# A Nanobody on a Helical Face of a CID Domain

## The target surface and the starting nanobody

The binder covers a mostly helical face of the target, a CID domain-containing protein from Dothideomycetes. Oily side chains there sit among polar and charged ones, and a short loop lies at one edge. Domains of this family are best known for reading the tail of RNA polymerase II. Every structure and every effect on binding below is computed: these are reasonable guesses from a structure prediction model, and nothing has been measured.

Target sequence: MAFTEDSLKAKLSSLNETQEAISTVGQWILFHRRHAERIAQVWIQRMRESTPSKKLVLIYLANEITQTSKMRKKEEFLRAFEPILADATQIAYKGSPADTQNKIRRVVEVWRQRNIFNPAVQQEVREEA

Starting nanobody: DVQLVESGGGLVQPGGSLRLSCAASGRTIRNDTVGWFRQAPGKEREFVVAINWLDFTKDAVSLEGRFTISRDNAKNTVYLQINSLRPEDTAVYYCASGLGLVTLIPTDPSSYDYWGQGTLVTVSS

The predicted pose of the binder on its target:
């Protein structure tokens, strides 16, 4: 399926907290890694516009994309998310209830343990959660 | 070193239930995907059920929901509840652990890094 920004926005709007939704949207995004920078910019804009529960789901989506990219040794999404990830983490964390904050911290800790992002970004992200 | 130790196997009658345990040491498994596999005599090792670190679960459809996984992070232990046991469930049951992805729970044994020695479940015919 061809990439358009409108298709991405529609998929982000349909996203929910189920494993199936996150995996389906994540695989479609991963197929379009040549558009990684544009995808990351649309993703963080949606983060800014979303409810706290949707922000957590967007964090899970970023996790799916970046951990899969790390495993496959494809750097496009890692490079695209690294410059925005601290800001996105702060946005998701600051407006969320405690249960959601705990889930965000768990994701951030797993990113650190698995060395998903470069050390400077890992430290910056950890400070925001 | 990482060790996974299964326990709870034994001889049961058809229709019965068993709870298997997988106790981990040398590594905290709360951030892992932990799965159960089984191997019947003369058969290949097959996926049964797994749970990832965000508590998403996946089970083998052919097992009709009779196998349920749970995790106790305080005890660093994963459980397999097996209900409505059938003679064809006779197998050695293995616990396996790997980092896994958030959403994709792998069913291929090669995706798991650590393995227990197994516990035998025998269902009398």
């Amino acid at each position: 399926m061809a990439f358009t920004e409108d298709s991405l926005k529609a998929k982000l709007s349909s996203l929910n907290e189920t494993q199936e939704a996150i995996s389906t949207v994540g695989q479609w995004i991963l197929f379009h890694r040549r558009h990684a920078e544009r995808i990351a910019q649309v993703w963080i804009q949606r983060m800014r516009e979303s409810t706290p529960s949707k922000k957590l789901v967007l964090i899970y989506l970023a996790n799916e994309i970046t951990q899969t990219s790390k495993m496959r040794k494809k750097e496009e999404f890692l490079r695209a998310f690294e410059p925005i990830l601290a800001d996105a983490t702060q946005i998701a964390y600051k407006g969320s209830p405690a249960d959601t904050q705990n889930k965000i911290r768990r994701v951030v800790e797993v990113w650190r343990q698995r060395n998903i992002f470069n050390p400077a970004v890992q430290q910056e992200v950890r400070e925001e959660a | 070193d990482v060790q996974l130790v299964e326990s709870g196997g034994g001889l049961v009658q058809p229709g019965g239930s068993l709870r298997l345990s997988c106790a981990a040491s040398g590594r905290t498994i709360r951030n892992d995907t932990v799965g159960w596999f089984r191997q019947a005599p003369g058969k290949e090792r097959e996926f049964v059920v797994a749970i990832n670190w965000l508590d998403f679960t996946k089970d083998a459809v052919s097992l009709e929901g009779r196998f349920t996984i749970s995790r106790d992070n305080a005890k660093n232990t994963v459980y397999l509840q097996i209900n409505s046991l059938r003679p064809e469930d006779t197998a050695v049951y293995y616990c396996a652990s790997g980092l896994g992805l958030v959403t994709l729970i792998p069913t291929d044994p090669s995706s798991y890094d650590y393995w227990g020695q197994g516990t035998l479940v025998t269902v009398s015919s």

Residue numbers run sequentially along each chain.

The target's face includes Q19, I22, Y60, N63, E64, Q67, M71, R106, V107, V110 and R114. In the starting nanobody, CDR2 lays W53 over the target's N63, V107 and V110, L54 against Y60, and F56 against Q19. From CDR1, N31 packs on V110 and hydrogen-bonds to Q113, while its backbone bonds to R114. In CDR3, T103 packs on I22 and hydrogen-bonds to E64, and the backbones of L99 and G100 reach R114. Two binder arginines, R30 and R71, lie close to the target's R106, which carries the same charge.

## R30L/W53F/L99Q/L104V

This mutant changes one residue in CDR1, one in CDR2 and two in CDR3 of the starting design. Its engagement with the target likely intensifies. L30 gives up R30's backbone hydrogen bond to the target's R106 and touches that residue only lightly. F53 keeps its backbone bond to R106 and its packing on V110, but Q99 loses the backbone bond to R114. V104 gains only faint contact. Removing a positive charge beside R106 may help, though the four swaps cannot be separated. This mutant becomes the current lead.

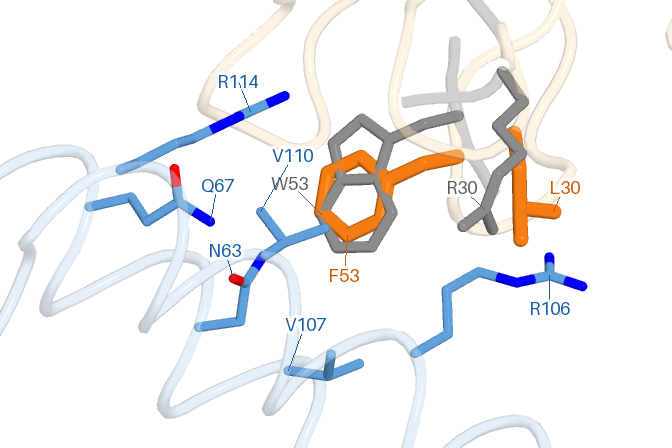
Close-up of W53F and R30L, with the old side chains gray, the new ones orange and target residues including R106, V107 and V110 blue. The close-ups each come from a single predicted structure, whose polar contacts are dashed; a bond that most other predictions lack is treated as absent in the text.

## L54F/F56P

Both swaps fall in CDR2. The interface with the target after L54F/F56P is plausibly far less stable. In the current lead, L54 packs on the target's Y60, and F56 packs on Q19, I22 and Y60. With both changed, the model finds no placement it trusts, so no new contacts can be read. Proline lacks the aromatic ring that F56 offers, which may matter, but the pair does not show which swap does the harm. The lead stays.

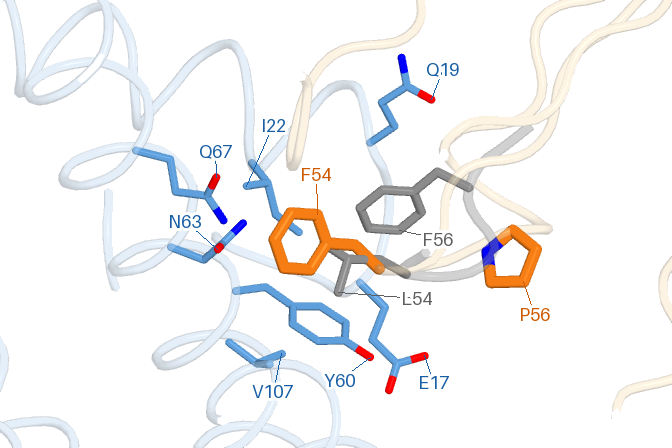
Close-up of L54F and F56P, laid onto the earlier design's pose, with target residues including Q19, I22 and Y60.

## F56N

Here F56 alone changes. If I had to sum up the predicted effect of F56N in a word, it'd be worse, and by a wide margin. The phenylalanine rests on the target's Q19, I22 and Y60; with asparagine, the predicted complex loses its definition. A small polar side chain probably cannot replace a large aromatic one against I22 and Y60. The lead is unchanged.

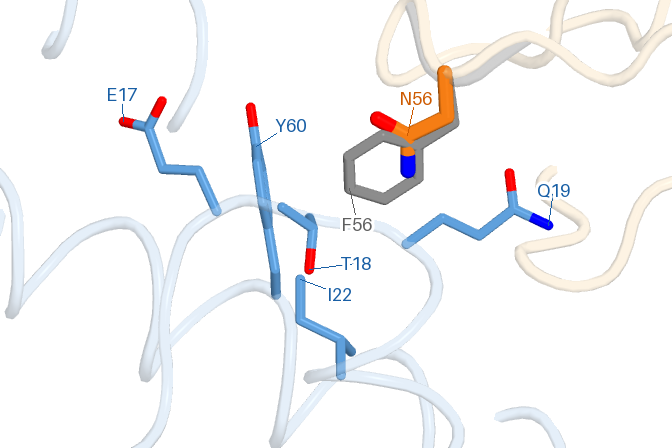
Close-up of F56N, laid onto the earlier design's pose, with target residues including Q19, I22 and Y60.

## N31I/F53R/L54G/F56Y

One CDR1 swap joins three in CDR2. N31I/F53R/L54G/F56Y is predicted to weaken binding to the target greatly. The lead's N31 hydrogen-bonds to the target's Q113 and packs on V110, F53 also packs on V110, and L54 and F56 both meet Y60. All four positions change at once, and the prediction yields no dependable pose. One plausible problem is F53R, which brings a positive charge to a region containing R106, but no single swap can be blamed. The lead carries on.

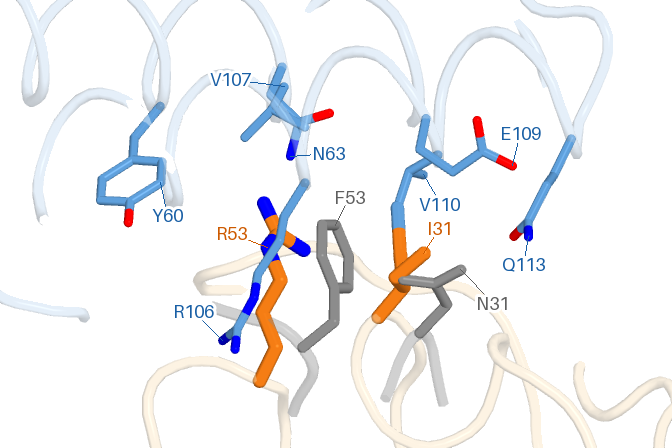
Close-up of N31I and F53R, with target residues including R106, V110 and Q113.

## F53W/D55G

This mutant restores the original tryptophan at position 53 and removes the side chain of D55. Its engagement with the target likely fades sharply. W53 does pack on the target's N63, V110 and R114, and elsewhere T103 packs on I22 and I105 on Q19. Against those gains, G55 loses the salt bridge that D55 makes with R106. That lost charge pairing may contribute, but the two swaps are not isolated here. The lead holds.

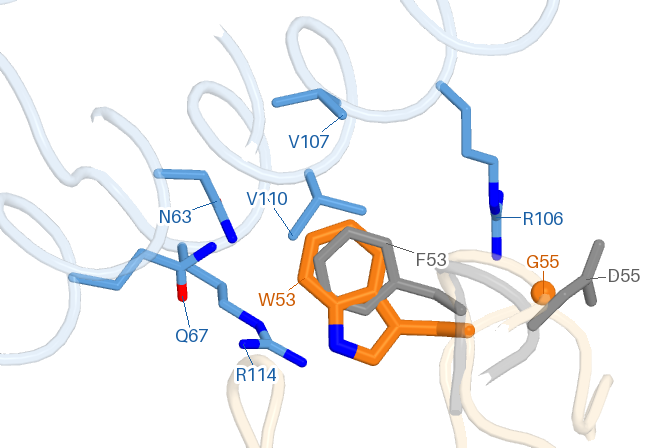
Close-up of F53W and D55G, with target residues including N63, R106 and V110.

## L30R/F53L/L101P/T103D

Four swaps span all three CDRs. The interface with the target after L30R/F53L/L101P/T103D is plausibly much less stable. In the lead, T103 packs on the target's Q19 and hydrogen-bonds to E64, L101 packs on R114, and F53 packs on V110. None of these contacts can be followed into the mutant, whose pose is too uncertain to read. T103D would put a negative charge near the negative E64, a likely source of repulsion, but the others may share the cost. The lead remains.

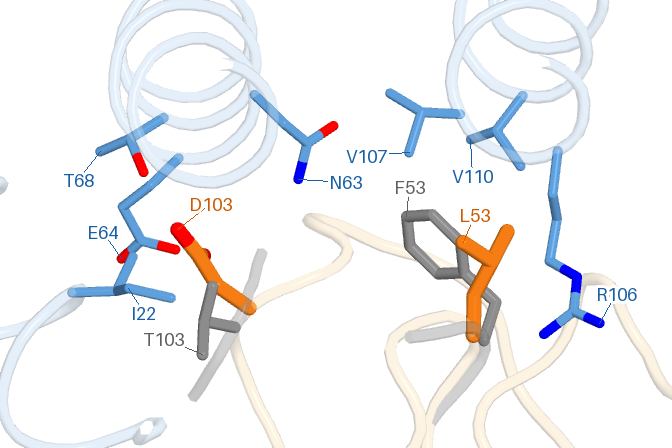
Close-up of T103D and F53L, laid onto the earlier design's pose, with target residues including E64, R106 and V110.

## L30R/F53L

Two of those swaps now appear on their own. If I had to sum up the predicted effect of L30R/F53L in a word, it'd be worse. The contacts alone would not suggest it: R30 packs on the target's R106, bonds to it through its backbone and forms a salt bridge with E109, while L53 keeps F53's contacts with R106 and V110. L54 also gains packing on V107. Two positive charges side by side, R30 and R106, may outweigh the new contacts, though the loss of the aromatic ring at 53 could also count. The lead stands.

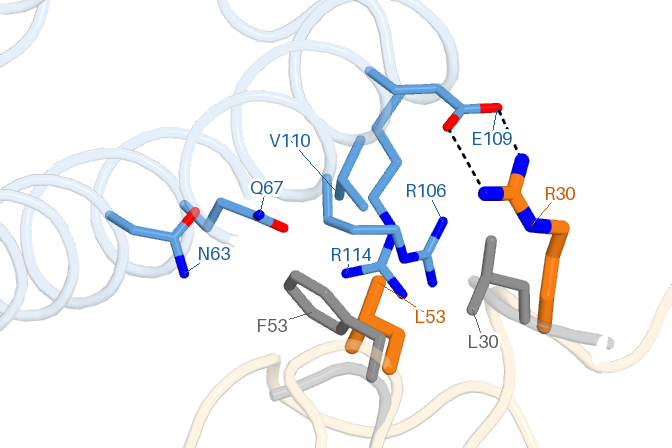
Close-up of F53L and L30R, with target residues including R106, E109 and V110.

## D55Q

Only D55, in CDR2, changes. D55Q is predicted to weaken binding to the target. The aspartate's salt bridge with the target's R106 disappears, and glutamine finds no lasting partner. The framework residue R71 also no longer sits near R106. Glutamine is polar but uncharged, so the loss of charge attraction is a reasonable explanation. The lead is kept.

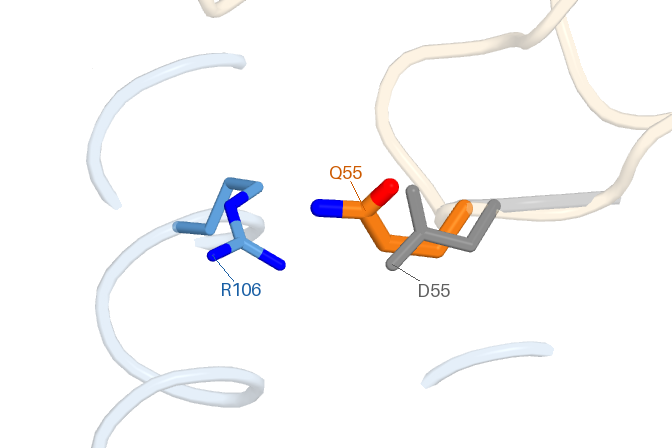
Close-up of D55Q, with the target's R106.

## V102L

This swap lengthens an oily side chain in CDR3. The mutant's engagement with the target likely fades. V102 packs on the target's Q67 and T68, while L102 packs on M71 instead. The larger side chain may suit the original spot less well, and its new contact with M71 does not appear to compensate. The lead does not change.

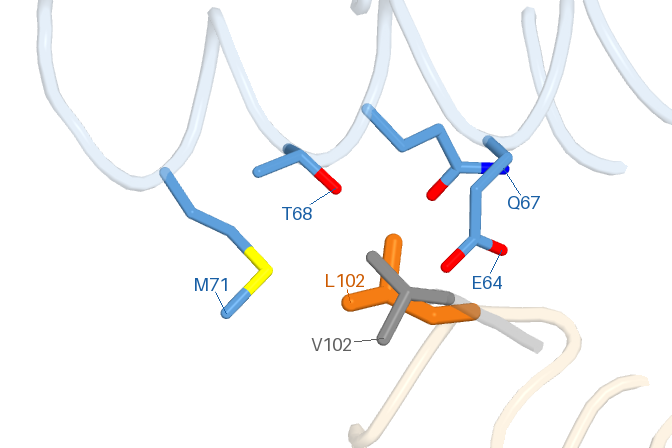
Close-up of V102L, with target residues E64, Q67, T68 and M71.

## N31D/F56L/G100A/V104L

These swaps touch CDR1, CDR2 and two places in CDR3. The interface with the target after N31D/F56L/G100A/V104L is plausibly far less stable. The lead has N31 bonded to the target's Q113 and R114, F56 packed on Q19, I22 and Y60, and G100's backbone bonded to R114; V104 makes only passing contact. The mutant has no pose clear enough to show what survives. Leucine at 56 is oily but not aromatic, which may cost some of the packing on Y60, yet the result belongs to all four swaps together. The lead persists.

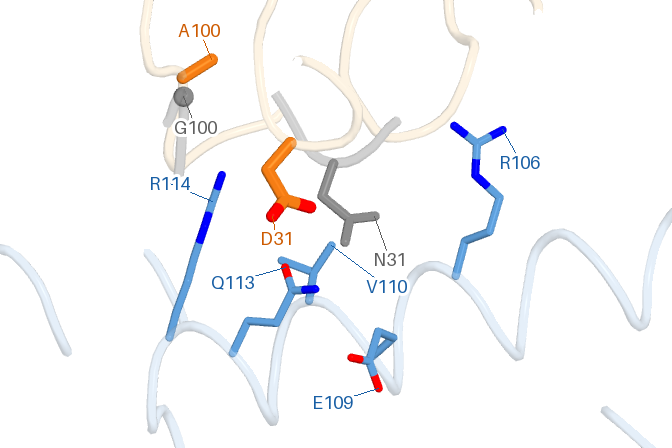
Close-up of N31D and G100A, with target residues including V110, Q113 and R114.

## L54D

L54 changes alone, from an oily side chain to a charged one. If I had to sum up the predicted effect of L54D in a word, it'd be worse, and heavily so. The leucine packs on the target's Y60, and with aspartate the model cannot settle the complex. A negative charge is probably a poor match for that aromatic surface. The lead survives.

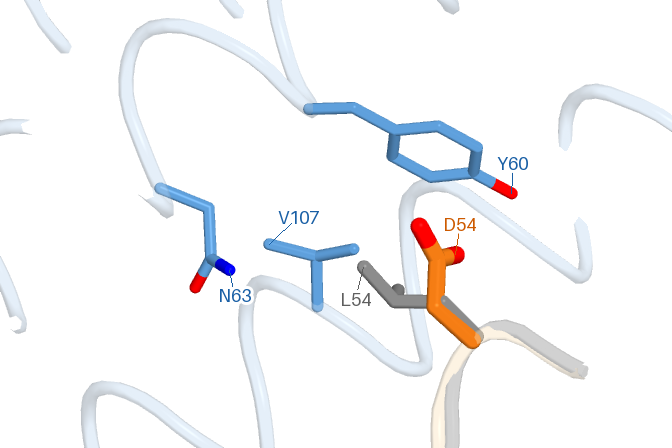
Close-up of L54D, laid onto the earlier design's pose, with target residues Y60, N63 and V107.

## L54W

The same leucine becomes a large aromatic. L54W is predicted to weaken binding to the target severely. Tryptophan is oily enough for the target's Y60, yet the complex again has no trustworthy arrangement. Sheer bulk is the likeliest difficulty, since the side chain is much larger than leucine. The lead is retained.

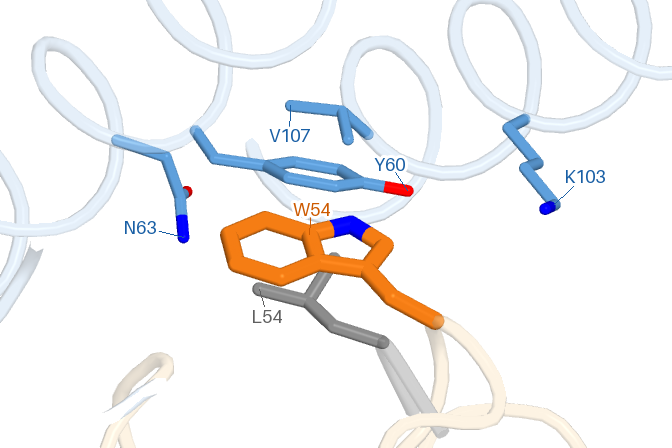
Close-up of L54W, with target residues Y60, N63, K103 and V107.

## T28N

This swap exchanges one polar CDR1 residue for another. The mutant's engagement with the target likely intensifies. Neither T28 nor N28 makes a lasting contact with the target, so the contacts do not explain the gain. T28N joins the design, which becomes the current lead.

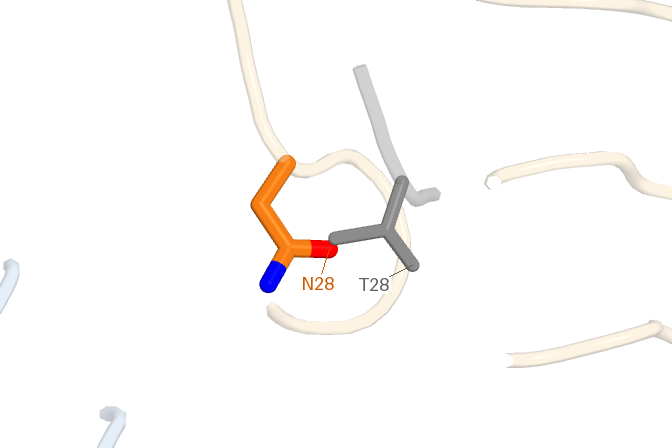
Close-up of T28N, where no target residue is close enough to be drawn.

## D55G/L101P

One swap lies in CDR2 and the other in CDR3. The interface with the target after D55G/L101P is plausibly more stable. In this lead, D55 no longer holds the target's R106, so glycine gives up no steady contact. P101 does lose L101's backbone hydrogen bond to R114. Elsewhere, N31 hydrogen-bonds to R106, L54's backbone bonds to Y60, and Q99 packs on R114. These gains may outweigh the lost bond, but the swaps' separate shares are unknown. Both are carried forward in the new current lead.

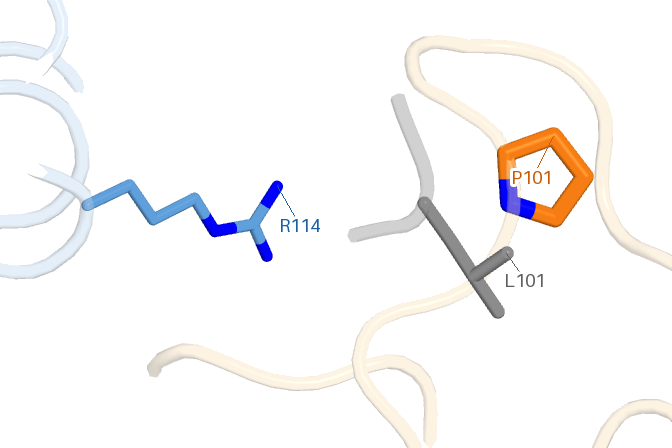
Close-up of L101P, with the target's R114.

## T107P

This CDR3 swap replaces a polar residue with a rigid one. If I had to sum up the predicted effect of T107P in a word, it'd be neutral. Neither T107 nor P107 has a steady contact with the target, which fits the absence of a clear change. The lead stays without this swap.

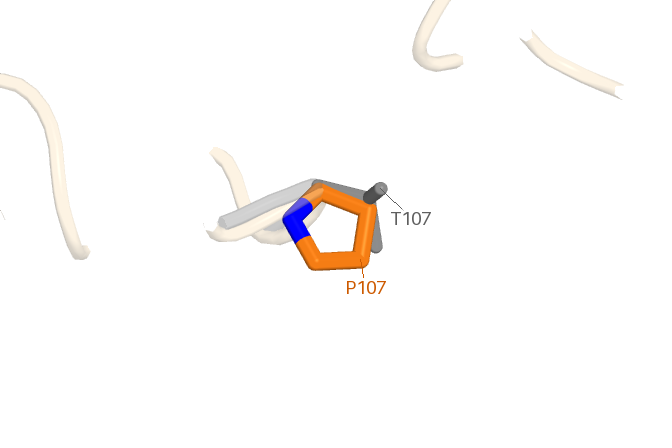
Close-up of T107P, where no target residue is close enough to be drawn.

## The final design

The best design overall is the D55G/L101P mutant, which also carries T28N, R30L, W53F, L99Q and L104V. It is predicted to bind far better than the starting nanobody, through an interface modelled with confidence.

Final nanobody: DVQLVESGGGLVQPGGSLRLSCAASGRNILNDTVGWFRQAPGKEREFVVAINFLGFTKDAVSLEGRFTISRDNAKNTVYLQINSLRPEDTAVYYCASGQGPVTVIPTDPSSYDYWGQGTLVTVSS

F53 now packs on the target's R106, V107, V110 and R114, and L30 packs on R106. F56 covers E17, T18, Q19, I22 and Y60. T103 hydrogen-bonds to E64, and I105 packs on Q19.

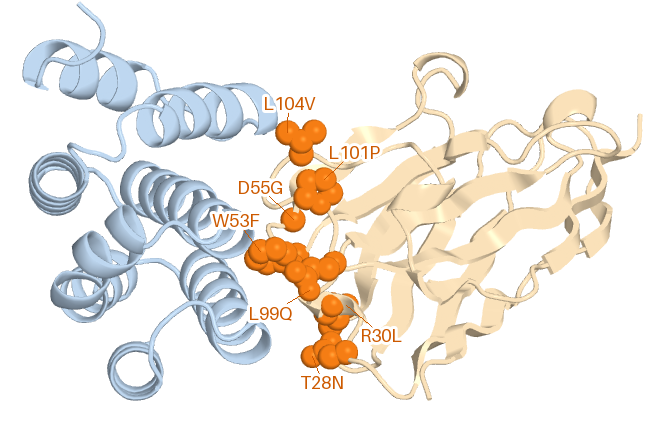
The whole final complex, with the target pale blue, the binder pale orange and the side chains that differ from the start shown as orange spheres.

## What this target wants from a binder

The predictions favor a CDR2 that presents oily side chains of the right size. Position 56 calls for phenylalanine over the target's Q19, I22 and Y60: asparagine alone is predicted to be far worse, and proline, tyrosine and leucine all appear in mutants that fare badly, though never alone. Position 54 favors leucine against Y60, with both aspartate and tryptophan heavily penalized on their own. At position 53, phenylalanine sits in the best design, but tryptophan, leucine and arginine were tried only alongside other swaps, so that preference is less certain.

Near the target's R106, the predictions lean toward leucine rather than arginine at position 30, again without an isolated test. Position 55 depends on its surroundings. Losing D55 looks costly while it pairs with R106, but glycine is accepted in the final design, where L101P accompanies it.

N31 and T103 supply polar contacts, N31 with R106, Q113 and R114, and T103 with E64. Keeping both is sensible, though their replacements were never tested singly. V102 is favored over the longer leucine.

The main things to avoid are a charge or excess bulk against Y60, a small polar residue at 56, and, more tentatively, extra positive charge beside R106. More contacts do not guarantee a better prediction, as L30R/F53L shows, and T28N shows that a swap can help with no visible contact at all.